A minibinder against [ribosomal protein bS18]-alanine N-acetyltransferase

The target was [ribosomal protein bS18]-alanine N-acetyltransferase from an Acidobacteriota bacterium.

Target sequence: MASEIRIATPADLPAIARLERLVDRAAHWSPDDYEAIFTEGAPRRLVLVAANNRALSGFVVARSVGAEWEIENIAVTPSLRRQGIASSLLGELIIRAQAEGAERIWLEVRESNSAACALYQSAEFIPSARRKGYYGDPREDAIGYLLELKAKK

Starting binder: SRSFEGLSPKEQSDELDANMRWDLTSPKPGQISPETLRTFAKYAPLLDADAARKYRDGVAEYLRRNPDDQLRDEFQQLHDALDAAARRQ

Predicted starting complex, target first:
């Protein structure tokens, strides 16, 4: 059964939070941070989920200011990895961000996260920065990735 | 279906302010990125003068307390952009 990608609603937050806690070594948002996504006055965000019927298989969180977009989180249920779910979430995010006027999308990942690095490189993101000791537990550099999007014709 | 460019000037300022609050004043995982600081500097001209003054003063204090910050240049660029925005009438 293939997962469908759709815009998240507040009803998805408990499942998003549970999935996020399964991801080791990620920066961990509190449950209150996830609830704040839908609060009035919060930053503008696009949140996508990959789900079938009633089960969440992945999600992505991005926020924007004007034409500048940041991917804040992306995760896939560990047992469902290697099925293209992360690639599909990222592809749909890029399409929607571009439709909203994005000119740049960027993110940071742990240097040792080879799978994430390969994912972003295959989506044509370019390594653009390194931040020494950015991550903790363990201490590790971050690699910044940038995707430049064409201006709308 | 609502773009940033389609927002009123007040709405654009409020959106920027919401992002600056998220990154600069609230506890959050990780450290602020250089790309975020550059984004804030890019859009600082849209910020209301009172908000620009507030964030400028906060960044100036941060730089004073943290002279060797890894992102000193990015914070300085943000400060200068906020200062310019704060001085508009």
């Amino acid at each position: 059964m293939a997962s469908e990608i759709r815009i998240a609603t507040p009803a998805d937050l408990p499942a998003i939070a549970r999935l996020e806690r399964l991801v080791d070594r990620a920066a961990h948002w509190s449950p209150d941070d996830y609830e704040a996504i839908f609060t009035e006055g919060a930053p503008r965000r696009l949140v996508l989920v990959a789900a079938n019927n009633r089960a969440l298989s992945g999600f992505v969180v991005a926020r924007s200011v004007g034409a500048e977009w940041e991917i804040e989180n992306i995760a896939v249920t560990p047992s469902l990895r290697r099925q293209g779910i992360a690639s599909s979430l990222l592809g749909e995010l890029i399409i929607r961000a571009q439709a909203e006027g994005a000119e740049r999308i960027w993110l940071e990942v742990r240097e040792s996260n080879s799978a994430a690095c390969a994912l972003y490189q295959s989506a044509e993101f370019i390594p653009s920065a390194r931040r020494k000791g950015y991550y903790g537990d363990p201490r590790e550099d971050a690699i910044g990735y940038l995707l430049e999007l064409k201006a709308k014709k | 279906s609502r773009s940033f460019e389609g927002l009123s000037p007040k709405e654009q300022s409020d959106e920027l302010d919401a992002n600056m609050r998220w990154d600069l004043t609230s506890p959050k995982p990780g450290q602020i990125s250089p790309e975020t600081l550059r984004t804030f500097a890019k859009y600082a001209p849209l910020l209301d003068a009172d908000a620009a003054r507030k964030y400028r003063d906060g960044v100036a204090e941060y730089l004073r307390r943290n002279p060797d910050d890894q992102l000193r240049d990015e914070f300085q660029q943000l400060h200068d952009a906020l200062d310019a925005a704060a001085r508009r009438q």

Nothing was measured in a lab: all structures and outcomes were computed predictions.

Trial 1. E15A+T39A shortened two binder side chains: Glu15 in helix 1, salt-bridged to target Arg44, and Thr39 in helix 2, resting against target Val65 and Glu68. The variant was predicted to gain affinity and became the reference. Ala15 gave up the bridge, while Ala39 kept both neighbors. Binder Asn19 gained a hydrogen bond to the target's Ser64 backbone, and binder Phe40 and Lys42 reached target Val65 and Glu103, respectively. The smaller Ala39 may have let helix 2 settle closer, though neither mutation was tested alone.

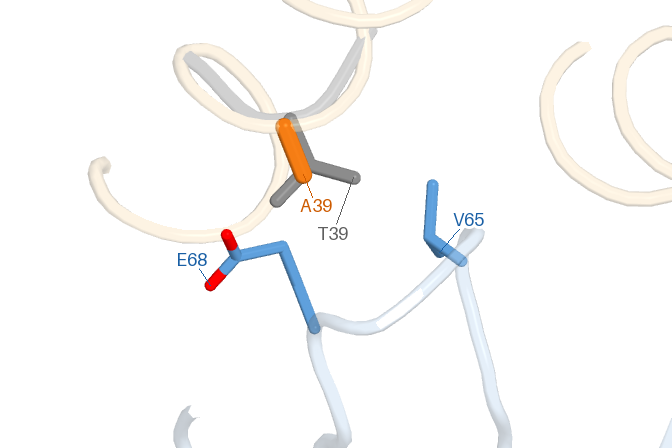
T39A beside target Val65 and Glu68, with the old side chain gray, the new one orange and target residues blue. Dashes in these pictures mark polar contacts in a single prediction; the discussion ignores those that don't recur across predictions.

Trial 2. R2L+D23W+A39V changed binder Arg2, whose backbone hydrogen-bonded to target Arg44, Asp23, salt-bridged to target Arg63, and Ala39, beside target Val65 and Glu68. In the prediction, it seemed to diminish affinity sharply. No reliable binding arrangement emerged. Losing the charge pair or crowding the interface could have been responsible.

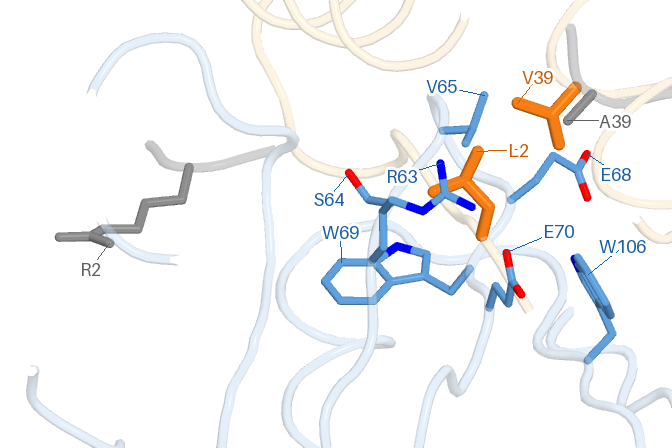
R2L and A39V overlaid on the reference pose, with target residues including Arg63, Val65 and Glu68.

Trial 3. W22R+Y43R+Q70P replaced binder Trp22, which lay against target Trp29, Asp33, Pro43 and Arg45. It also removed binder Tyr43, which covered target Val65 and Gly66 and hydrogen-bonded to the Ala67 backbone, and binder Gln70, bonded to the target's Lys132 backbone. The variant was expected to bind far less avidly than the reference. It could not be placed with confidence, plausibly because two aromatic packing surfaces had given way to flexible, charged side chains.

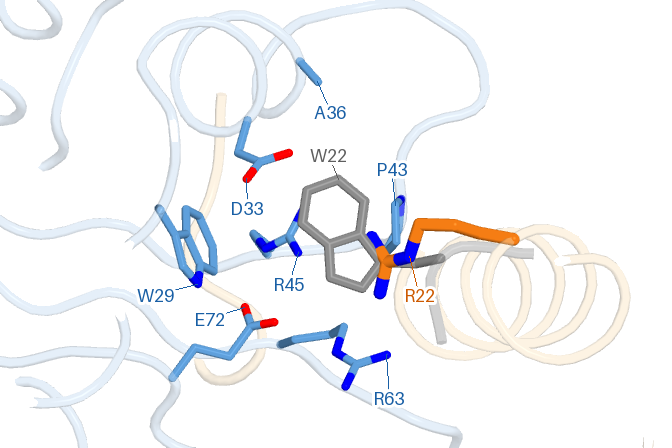
W22R overlaid on the reference pose, near target Trp29, Asp33, Pro43 and Arg45.

Trial 4. L7E+A18N+Q70N altered binder Leu7, which had no steady partner, Ala18, against target Pro43, and Gln70, bonded to target Lys132. The variant was predicted to lose affinity. Glu7 formed a salt bridge with target Arg44, Asn18 met target Gly41 and Ala42 instead of Pro43, and the shorter Asn70 lost contact. The new bridge apparently could not offset the other changes.

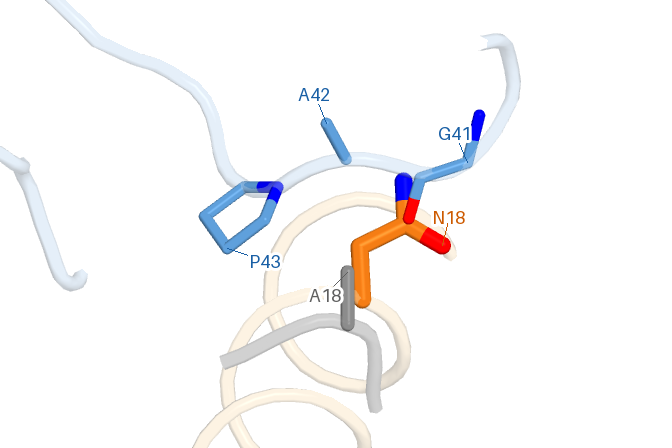
A18N beside target Gly41, Ala42 and Pro43.

Trial 5. D23M+Q31E replaced binder Asp23, the partner of target Arg63, and the loop residue Gln31, whose backbone hydrogen-bonded to target Tyr134. The pair seemed to diminish modelled affinity greatly. No trustworthy complex resulted. As in trial 2, Arg63 had lost its acidic partner, suggesting that this salt bridge mattered.

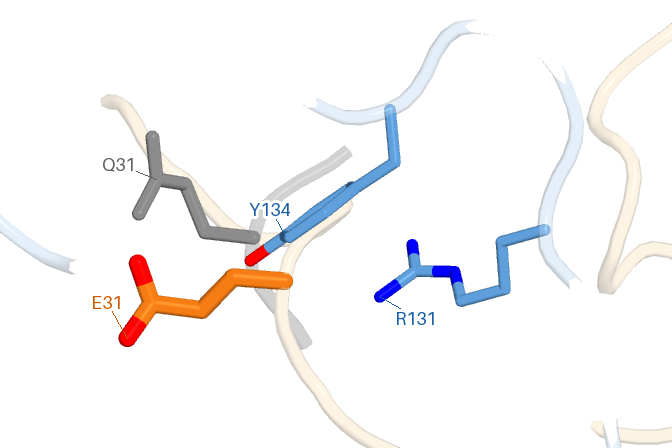
Q31E overlaid on the reference pose, with target Arg131 and Tyr134.

Trial 6. Q31S+T36V changed binder Gln31, next to target Tyr134, and Thr36, which hydrogen-bonded to target Glu70 and leaned on Trp106. The variant was expected to bind about as well as the reference and was not kept. Ser31 only grazed Tyr134, and Val36, lacking a hydroxyl, merely brushed target Arg63 and Glu70. Both original hydrogen bonds therefore looked dispensable.

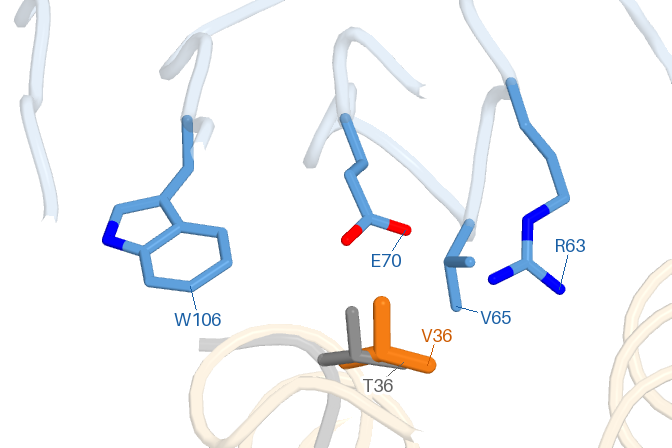
T36V among target Arg63, Val65, Glu70 and Trp106.

Trial 7. T36V+E61D again removed the binder hydroxyl bonded to target Glu70, and shortened binder Glu61 in helix 3, which had no lasting target contact. The variant was predicted to keep the affinity of the reference, which stayed in place. Val36 lay against target Trp106, and Asp61 remained unengaged. Valine's resemblance in shape to threonine probably sufficed.

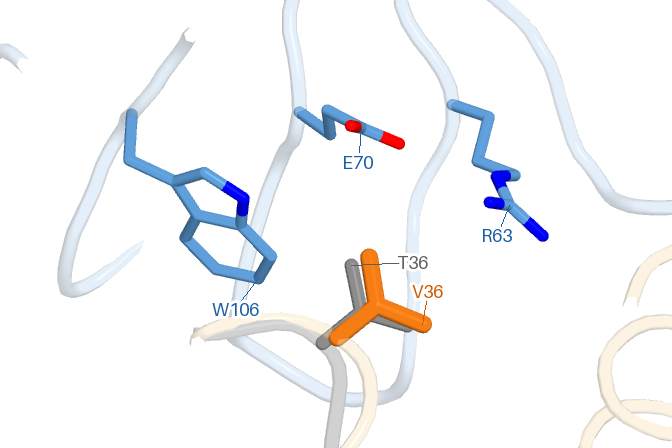
T36V with target Arg63, Glu70 and Trp106.

Trial 8. E5N+A18P changed binder Glu5, near the like charge of target Glu103, and Ala18, against target Pro43. It seemed to diminish computed affinity severely. The binder found no dependable placement. Proline lacks the amide hydrogen that a helix needs, so distortion of helix 1 may have outweighed any relief of repulsion.

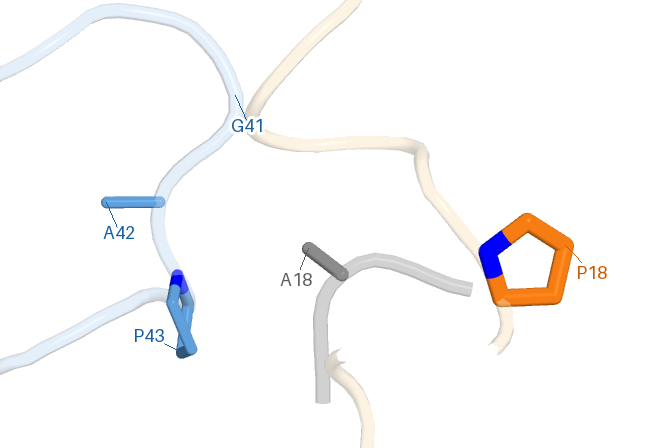
A18P overlaid on the reference pose, by target Gly41, Ala42 and Pro43.

Trial 9. S33V+F40Y+Y43H altered binder Ser33, against target Trp106, Phe40, against target Val65, and Tyr43, spanning target Val65 to Ala67. The variant was expected to bind less avidly than the reference. Val33 touched target Glu70, Trp106 and Glu108, and Tyr40 hydrogen-bonded to target Arg63. His43 bonded to target Glu68 but left Gly66 and Ala67, while binder Ala39 lost target Val65. The added polar contacts were perhaps a poor exchange for the original fit.

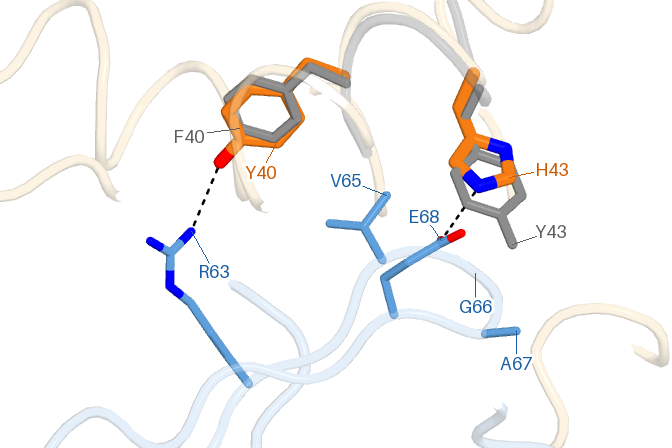
Y43H and F40Y with target Arg63 and Val65 through Glu68.

Trial 10. S3E+F40Q replaced binder Ser3, touching target Glu100, and Phe40, touching target Val65. The variant was predicted to lose much of its affinity. Its position on the target was left uncertain. An acid beside Glu100 could have been repelled, and polar glutamine probably covered hydrophobic Val65 poorly.

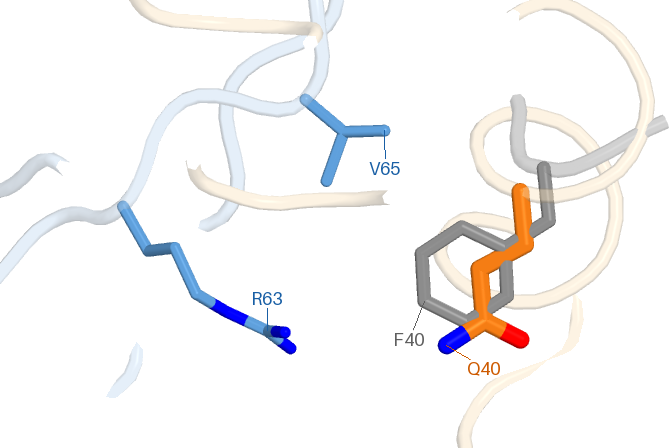
F40Q overlaid on the reference pose, near target Arg63 and Val65.

Trial 11. R2L+E5S+Y43R changed binder Arg2, backbone-bonded to target Arg44, Glu5, near target Glu103, and Tyr43, over target Val65 to Ala67. The combination seemed to diminish predicted affinity steeply. Leu2 made only faint contacts and Ser5 no steady ones. Arg43 traded the tyrosine's contacts for a salt bridge with target Glu68, and binder Lys42 lost target Glu103. A charge pair apparently could not replace the ring and its hydrogen bond, although the other mutations may have contributed.

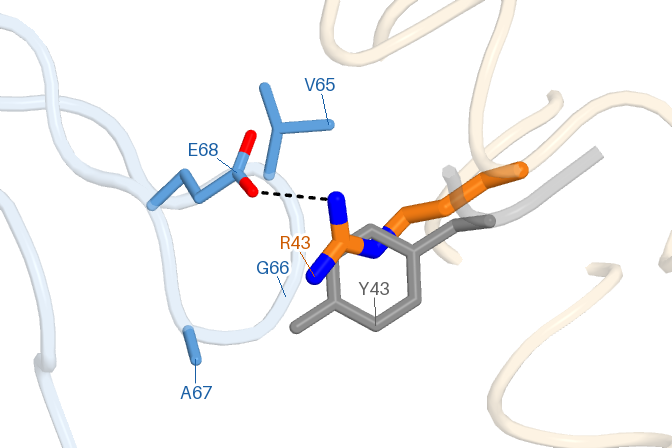
Y43R beside target Val65, Gly66, Ala67 and Glu68.

Trial 12. Q31L+K42R replaced binder Gln31, bonded to target Tyr134, and Lys42, which bridged target Glu68 and Glu103. The variant was expected to bind about as well as the reference and was set aside. Leu31 kept the bond and nestled against Tyr134, and Arg42 kept both bridges. Preserving the backbone interaction and the positive charge was presumably enough.

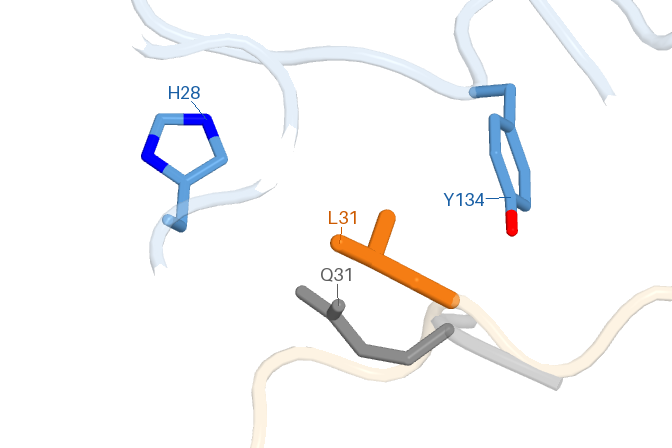
Q31L with target His28 and Tyr134.

Trial 13. N19W+P34S+E35R changed binder Asn19, which hydrogen-bonded to target Arg63 and the Ser64 backbone, Pro34, against target Arg131, and Glu35, which bridged target Arg104 and touched Trp106. The variant was predicted to lose affinity heavily. The binder shifted, and Trp19 touched target Pro43 and Val65 but made neither hydrogen bond. Ser34 hardly reached Arg131, and Arg35 kept only Trp106. Bulk in a small polar site was one plausible cause.

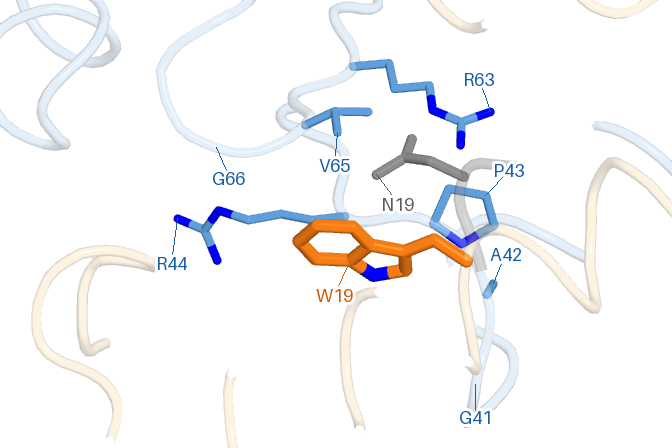
N19W among target residues including Pro43, Arg63 and Val65.

Trial 14. L16I+E35M+G58L altered binder Leu16, which grazed target Val65, Glu35, at target Arg104 and Trp106, and Gly58 in helix 3, which had no steady partner. It seemed to enhance predicted affinity, and the variant became the reference. Met35 gave up the salt bridge and lay against target Trp106 and Leu146, a hydrophobic patch that likely suited it better than a charge. Ile16 made only slight contact and Leu58 no stable one, but either could have helped within the binder, since leucine, for instance, favors helices more than glycine does.

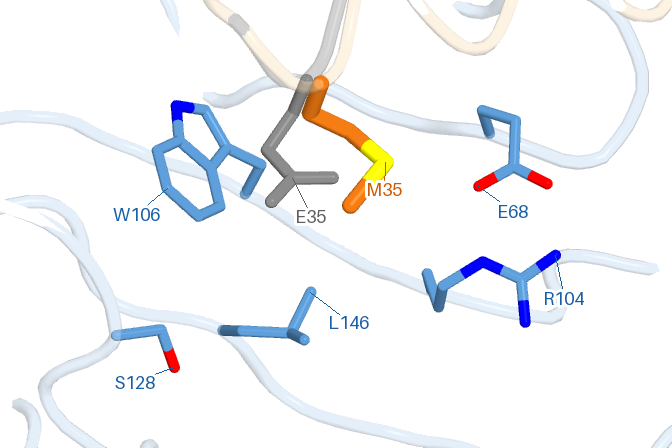
E35M near target residues including Arg104, Trp106 and Leu146.

Trial 15. Q31K+A39F+Y43F replaced binder Gln31, bonded to target Tyr134, Ala39, against target Val65 and Glu68, and Tyr43, bonded to the target's Ala67 backbone. The variant was expected to bind far less avidly than the new reference. Lys31 still touched Tyr134 but lost the bond. Phe39 kept its neighbors, yet Phe43 disengaged and binder Asn19, Phe40 and Lys42 lost the contacts gained in trial 1. The bulky Phe39 may have propped helix 2 away, with the missing tyrosine hydroxyl adding to the cost.

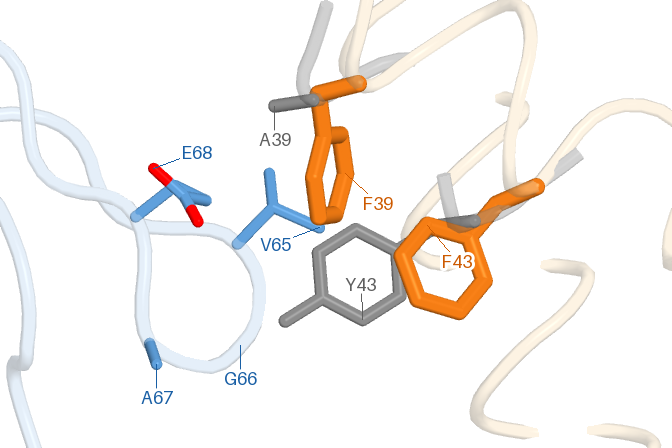
A39F and Y43F beside target Val65, Gly66, Ala67 and Glu68.

The best design came from trial 14 and carried E15A+L16I+E35M+T39A+G58L. Its interface was confidently modelled, and it was predicted to bind better than the starting binder.

Final binder: SRSFEGLSPKEQSDAIDANMRWDLTSPKPGQISPMTLRAFAKYAPLLDADAARKYRDLVAEYLRRNPDDQLRDEFQQLHDALDAAARRQ

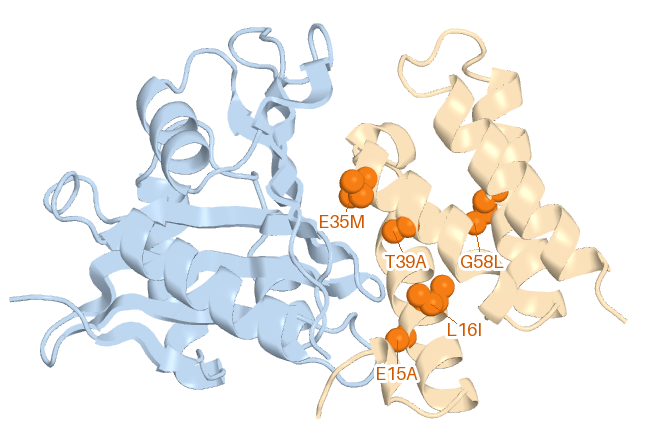
The final complex, with the target pale blue, the binder pale orange and the mutated side chains as orange spheres.

The predictions favored a close fit along target Arg63 to Glu68, although mutations always came in groups and individual roles remained inferences. In binder helix 1, that meant a small hydrogen-bonding Asn19, aromatic Trp22 against target Pro43 and Arg45, and acidic Asp23 facing target Arg63. In binder helix 2, it meant hydrophobic Met35 on target Trp106 and Leu146, small Ala39 and nonpolar Phe40 on target Val65, lysine or arginine at position 42 for target Glu68 and Glu103, and Tyr43 reaching the target's Ala67 backbone.

The binder tolerated serine or leucine at position 31 and valine at 36, and did not need its bonds to target Arg44. The predictions disfavored variants that put proline in helix 1, enlarged Ala18, Asn19 or Ala39, or replaced Trp22, Asp23, Phe40 or Tyr43 in the binder, even when new salt bridges or hydrogen bonds appeared.